The target was elongation factor P from Sphingomonadales.

Target sequence: MRKLIALIAVLAASAPAHGLNGGMLKTMPHGRYECALPGDATGPAWTSVPDESFVLSGASSYRSEAGHGTYILKGRNFTFTRGPFKGRNFRRTGNAELQSIEPEGSLGRMICIRVSSTH

Starting antibody Fv, with VH and VL each numbered sequentially: VH: EVTLKESGPALVKPTQTLTLTCTFSGFSINDPFFRVGWIRQPPGKALEWLANINWNDDKSYNPSLKNRLTISKDTSKNQVVLTMTNMDPVDTATYYCARLFPVDQTVWGQGTMVTVSS VL: DIQMTQSPSSLSASVGDRVTITCLASEDVDGNLAWYQQKPGKAPKLLIYAADLHGSGVPSRFSGSGSGTDYTLTISSLQPEDFATYYCQQYDDFPWTFGGGTKVEIK

All structures and binding effects described here were computed, not measured.

## Candidate 1: VH R35E/P102W

VH Arg35, in CDR-H1, grazed target Glu97, and VH Pro102, in CDR-H3, rested against target Trp46. When R35E/P102W was examined, predicted binding was greatly diminished, and the starting design remained the running best.

No reliable bound arrangement emerged. Glutamate may have repelled target Glu97, or tryptophan may have crowded a space suited to proline, but the effects could not be separated.

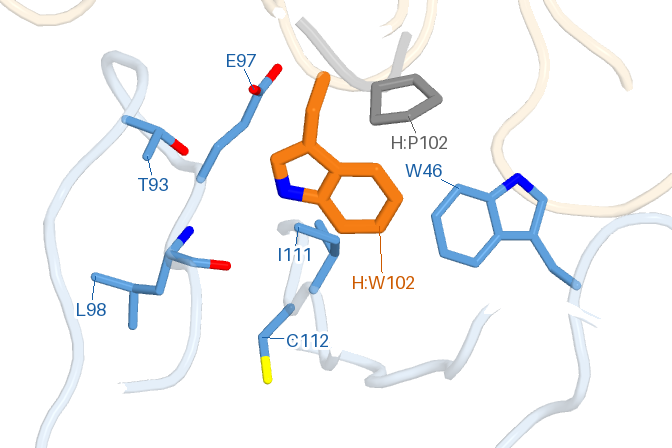
VH P102W overlaid on the earlier pose, with the old side chain gray, the new one orange, and target Trp46, Thr93, Glu97, Leu98, Ile111 and Cys112 blue. In every panel, a dashed line is a polar contact in that particular model; the description keeps to bonds found in a majority of the models.

## Candidate 2: VL D52Q

VL Asp52, in CDR-L2, formed salt bridges with target Arg76 and Arg91. Where D52Q was made, predicted affinity fell sharply, so aspartate stayed.

The variant could not be placed with confidence. Glutamine can form hydrogen bonds but is longer and uncharged, which suggests that this basic patch favored a short, negative partner.

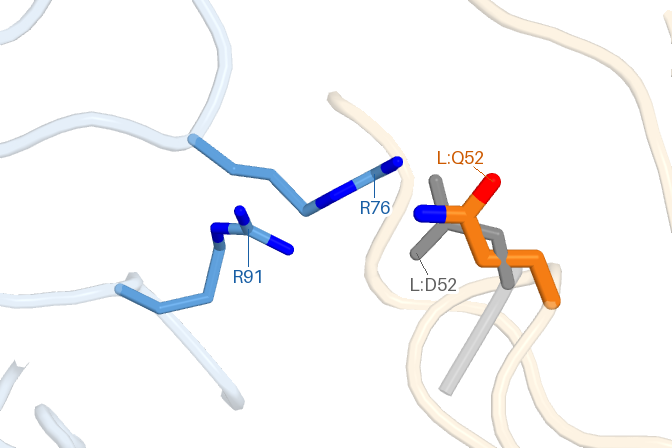
VL D52Q beside target Arg76 and Arg91.

## Candidate 3: VL Y49D/A51R

The framework residue VL Tyr49 lay against target Thr93 and hydrogen-bonded to target Gln99, while VL Ala51, in CDR-L2, brushed target Arg76. The Y49D/A51R variant was predicted to bind far worse than the running best and was dropped.

Its position on the target was uncertain. Aspartate probably could not replace the tyrosine's ring or reach, and arginine would have brought positive charge toward a basic surface. Either could have been responsible.

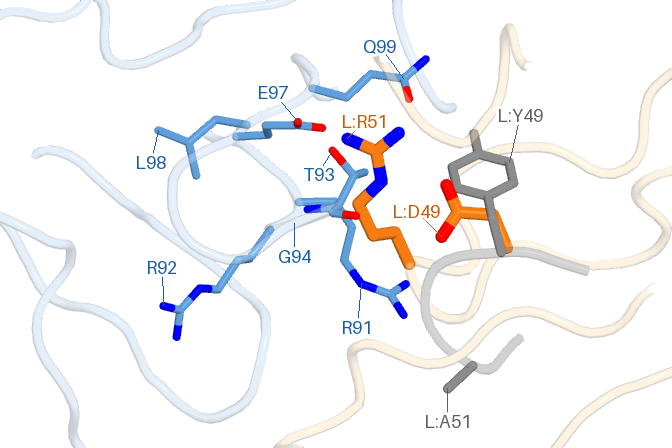
VL Y49D/A51R overlaid on the earlier pose, with target Arg91, Arg92, Thr93, Gly94, Glu97, Leu98 and Gln99.

## Candidate 4: VL G31K

VL Gly31, in CDR-L1, made only glancing contact with target Arg76. Modelled binding was severely diminished by G31K, and glycine was kept.

No dependable complex was found. Lysine may have been repelled by the target arginine, or the loop may have needed glycine's small size and backbone freedom.

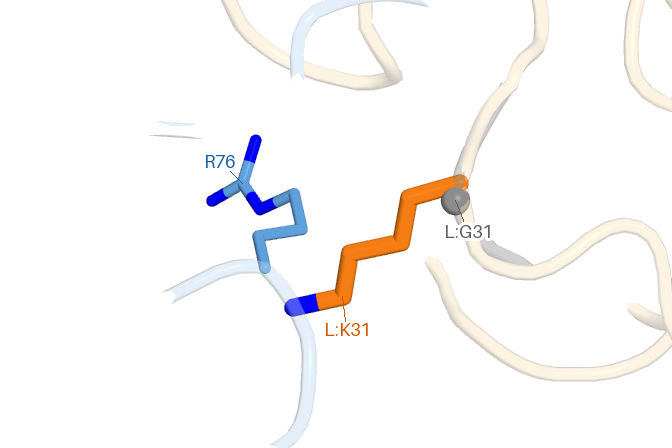
VL G31K beside target Arg76.

## Candidate 5: VH F101V/VL L53V

VH Phe101, in CDR-H3, contacted target Glu97, Ile111 and Ile113, and VL Leu53, in CDR-L2, leaned on target Arg91 and Leu107. Where both became valine, computed affinity dropped steeply, leaving the running best unchanged.

The new contacts could not be established. Valine is hydrophobic but shorter than either original, so packing may have been lost at one or both sites.

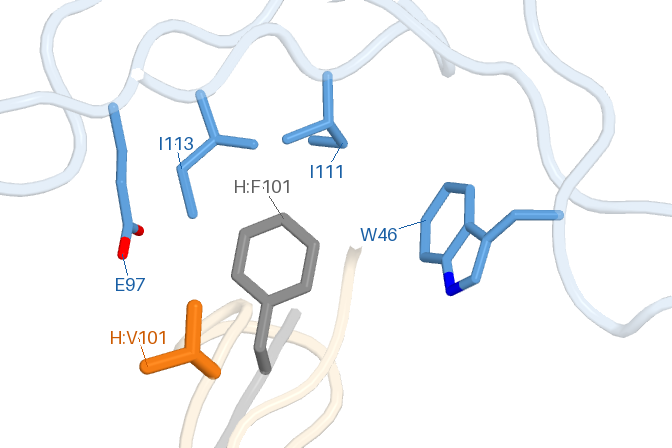
VH F101V overlaid on the earlier pose, with target Trp46, Glu97, Ile111 and Ile113.

## Candidate 6: VH P32I/Q105S

Neither VH Pro32, in CDR-H1, nor VH Gln105, in CDR-H3, touched the target consistently. The P32I/Q105S variant was predicted to bind better and became the running best, carrying both edits forward.

VH Ile32 now packed against target Ser48, and VH Ser105 skimmed target Trp46. Nearby, VH Phe33 gained contact with target Ile111, while VH Trp55 lost contact with target Ile113. Extra packing by CDR-H1 plausibly helped, although neither edit could be credited alone.

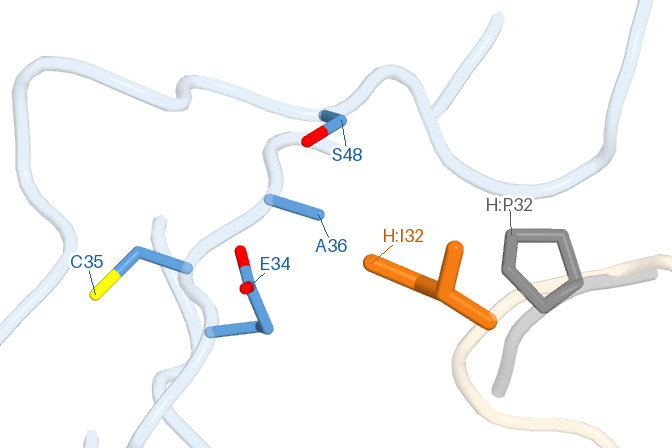
VH P32I with target Glu34, Cys35, Ala36 and Ser48.

## Candidate 7: VH F101H/VL D30Y

In the running best, VH Phe101 sat against target Ile113, and VL Asp30, in CDR-L1, formed salt bridges with target Lys26 and Arg92. Predicted binding was greatly diminished by F101H/D30Y, and neither edit was retained.

No trustworthy placement emerged. Tyrosine lacks the charge needed for those salt bridges, a likely cost, and the more polar histidine may also have suited the target isoleucine poorly.

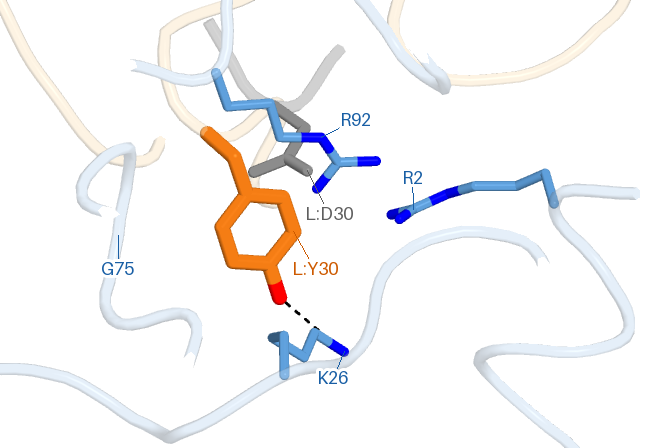
VL D30Y with target Arg2, Lys26, Gly75 and Arg92.

## Candidate 8: VH G26I/VL L53Y

VH Gly26, in CDR-H1, just reached target Ala45, while VL Leu53 still lay against target Arg91 and Leu107. Where G26I/L53Y was made, expected affinity sank far below that of the running best, and the pair was discarded.

The binding geometry was unresolved. Tyrosine may have been too bulky, or replacing glycine may have strained CDR-H1. Together with candidate 5, this hinted that leucine's size suited VL position 53, though each test included another edit.

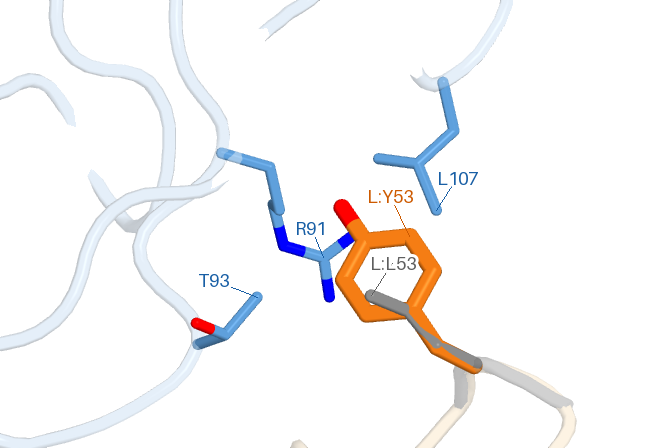
VL L53Y overlaid on the earlier pose, with target Arg91, Thr93 and Leu107.

## Candidate 9: VH F27I/VL Y49F

VH Phe27, in CDR-H1, lightly touched target Ala45, and VL Tyr49 met target Thr93 while hydrogen-bonding to target Gln99. The F27I/Y49F variant was predicted to bind much worse, so the running best stood.

There was no reliable complex to inspect. Phenylalanine keeps tyrosine's ring but lacks its hydroxyl, so the bond to target Gln99 was presumably lost. VH F27I might also have disturbed the shape of its loop.

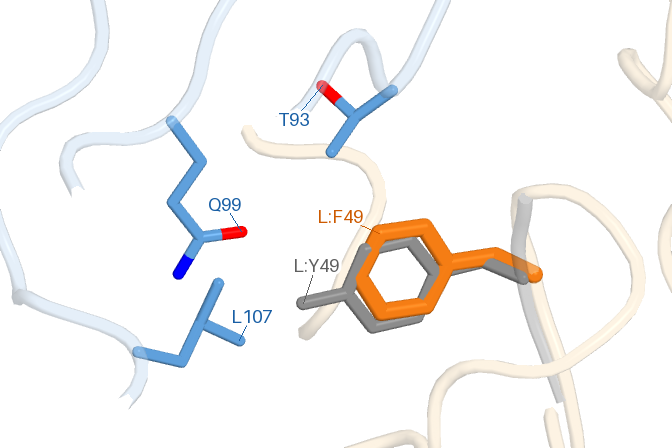
VL Y49F overlaid on the earlier pose, with target Thr93, Gln99 and Leu107.

## Candidate 10: VH V103G

VH Val103, in CDR-H3, made marginal contact with target Thr93 and Glu97. Modelled binding was enhanced by V103G, which joined VH P32I/Q105S in the running best.

The glycine itself only grazed target Glu97, Gln99 and Ile111. Elsewhere, VH Ile32 gained packing against target Trp46, and backbone hydrogen bonds linked VL Gly66 to target Arg76 and VL Asp92 to target Asn95. VH Asp104 no longer sat close to the like-charged target Glu97. In exchange, VH Phe101 lost its packing with target Ile113, and VL Asp52 its salt bridge with target Arg76. Removing the side chain probably let the Fv settle differently, easing repulsion and improving contacts well away from the edit.

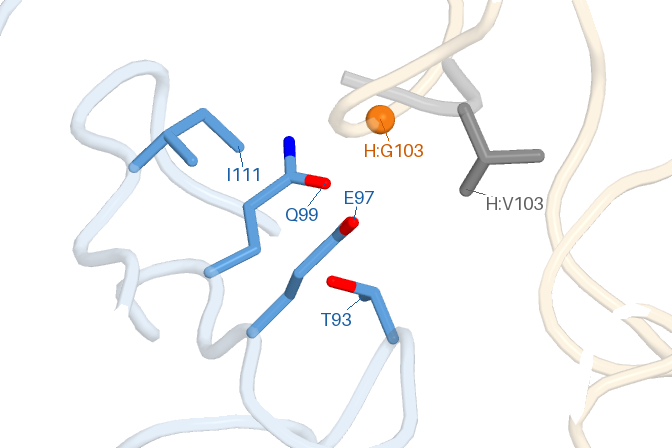
VH V103G with target Thr93, Glu97, Gln99 and Ile111.

## Candidate 11: VL V29Q

VL Val29, in CDR-L1, had no persistent contact with the target. Where V29Q was made, predicted affinity was roughly preserved, and the edit was not adopted.

Glutamine made no lasting contact either, which probably explains the tolerance. VH Phe33 picked up target Cys35, while VL Asp92 lost its bond to target Asn95.

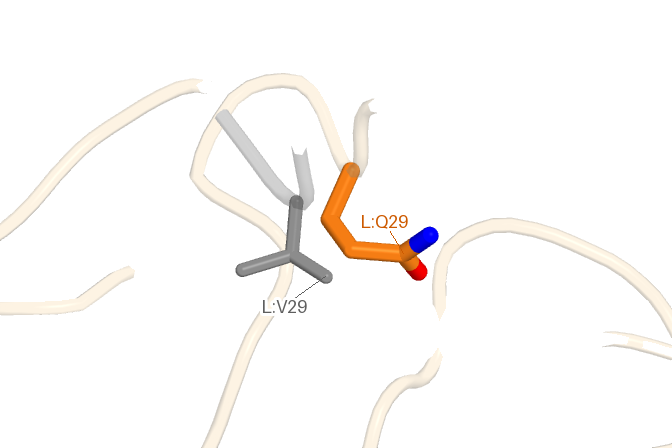
VL V29Q, with no target residue near enough to be drawn.

## Candidate 12: VH D31N/VL N32D

VH Asp31, in CDR-H1, brushed target Pro44 and Ala45, and VL Asn32, in CDR-L1, rested on target Gly94. The D31N/N32D variant was predicted to bind about as well as the running best, which stayed in place.

VH Asn31 packed against target Ala45 and Trp46 and hydrogen-bonded to the latter's backbone. VL Asp32 kept the contact with target Gly94, adding a salt bridge to target Arg92 and a hydrogen bond to the backbone of target Asn95. VH Phe27 and Phe33 also gained packing, though VL Asp92 lost its backbone bond. The richer contacts did not explain the level outcome; the cost of stripping water from polar groups may have offset them.

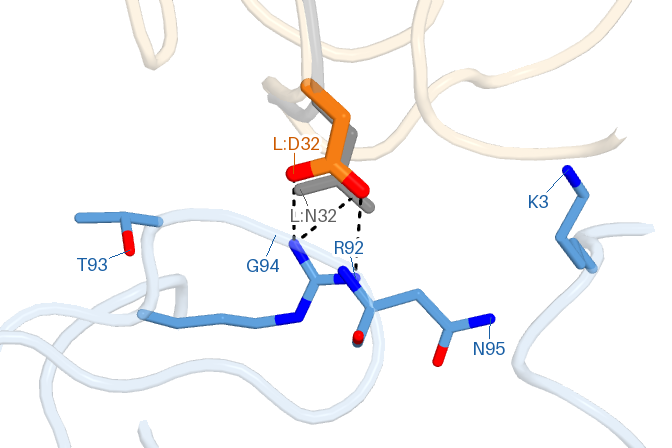
VL N32D with target Lys3, Arg92, Thr93, Gly94 and Asn95.

## Candidate 13: VL D30Y

VL Asp30 by now formed salt bridges with target Lys3, Lys26 and Arg92. When D30Y was examined alone, computed binding was greatly diminished, and aspartate was retained.

Again the variant could not be positioned reliably. Unlike candidate 7, this comparison isolated the edit and showed that it sufficed for a large predicted loss, most likely because the basic cluster lost its acidic partner.

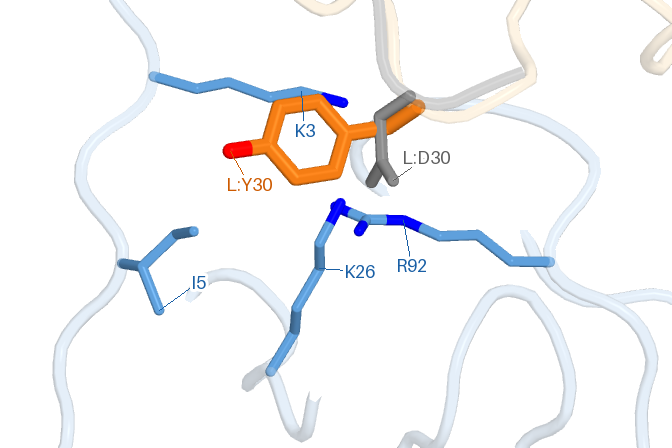
VL D30Y overlaid on the earlier pose, with target Lys3, Ile5, Lys26 and Arg92.

## Candidate 14: VH N56Y/VL N32H

VH Asn56, in CDR-H2, hydrogen-bonded to the backbone of target Val115, and VL Asn32 lay against target Gly94. Where N56Y/N32H was made, predicted affinity declined, and both edits were left behind.

VH Tyr56 only skimmed target Val115, whereas VL His32 packed against target Arg92 and Gly94 and bonded to the latter's backbone. VH Phe33 and VL Tyr91 gained packing, and VL Asp92 lost its bond to target Asn95. The missing bond to target Val115 may have outweighed the gains, but neither edit was tested alone.

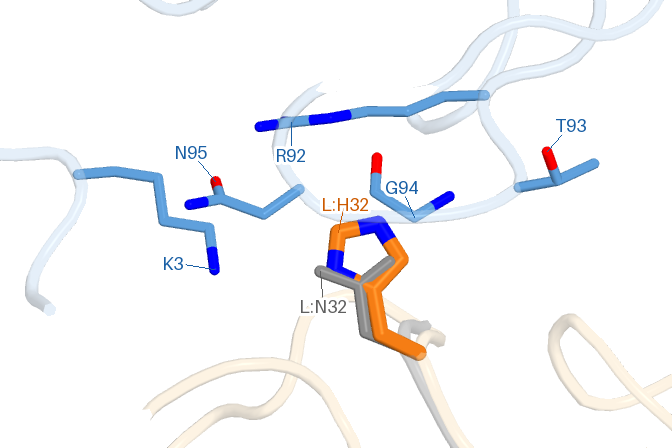
VL N32H with target Lys3, Arg92, Thr93, Gly94 and Asn95.

## Candidate 15: VL Y91R

VL Tyr91, in CDR-L3, hydrogen-bonded to the backbone of target Thr93. The Y91R variant was predicted to bind far worse than the running best and was not kept.

The new arginine lost that bond and scarcely reached target Asn95. VH Pro102 lost contact with target Ile113, and VL Asp92 its bond to target Asn95. Renewed packing by VH Phe101 and a salt bridge from VL Asp28 to target Lys26 did not compensate. Tyrosine's rigid ring probably positioned a hydrogen bond that flexible, charged arginine could not reproduce.

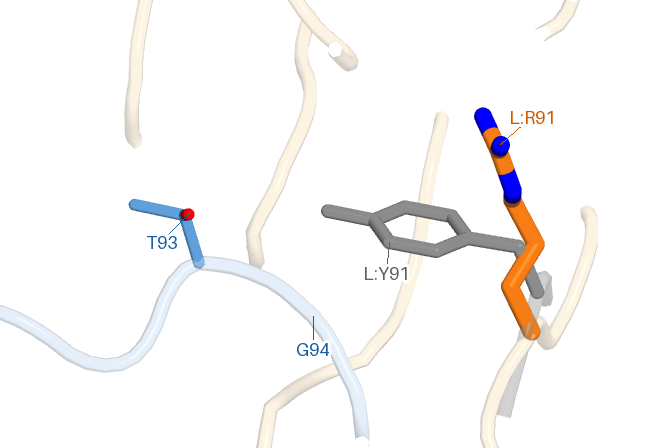
VL Y91R with target Thr93 and Gly94.

## The final design

The overall best was candidate 10, carrying VH P32I/V103G/Q105S with VL unchanged. It was predicted to bind far better than the start, with a confidently modelled interface.

Final sequence: VH: EVTLKESGPALVKPTQTLTLTCTFSGFSINDIFFRVGWIRQPPGKALEWLANINWNDDKSYNPSLKNRLTISKDTSKNQVVLTMTNMDPVDTATYYCARLFPGDSTVWGQGTMVTVSS VL: DIQMTQSPSSLSASVGDRVTITCLASEDVDGNLAWYQQKPGKAPKLLIYAADLHGSGVPSRFSGSGSGTDYTLTISSLQPEDFATYYCQQYDDFPWTFGGGTKVEIK

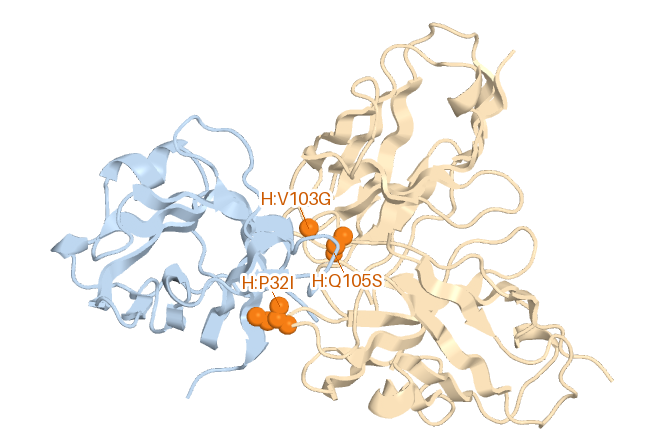
The whole final complex, with the target pale blue, the binder pale orange and side chains that differ from the start as orange spheres.

## What this target wants from a binder

On the VH side, the predictions favored hydrophobic packing over target Ala36, Trp46, Ile111, Ile113 and Val115, supplied by VH Ile32, Phe33, Trp55 and Pro102. VH Asn56 added a hydrogen bond to the target backbone. Glycine was preferred to valine at VH position 103, the only gain traced to a single edit.

On the VL side, they favored acidic side chains facing basic ones: VL Asp30 against target Lys3, Lys26 and Arg92, and VL Asp52 against target Arg91. They also favored glycine at VL position 31 and a tyrosine at VL position 91 bonding to the backbone of target Thr93. VL Tyr49, bonding to target Gln99, and VL Leu53, beside target Arg91 and Leu107, appeared worth keeping, though that evidence came from paired edits.

The predictions argued against neutralizing those aspartates, adding positive charge near target Arg76, or trading well-placed hydrogen bonds for bulk. Extra contacts alone did not guarantee better predicted binding.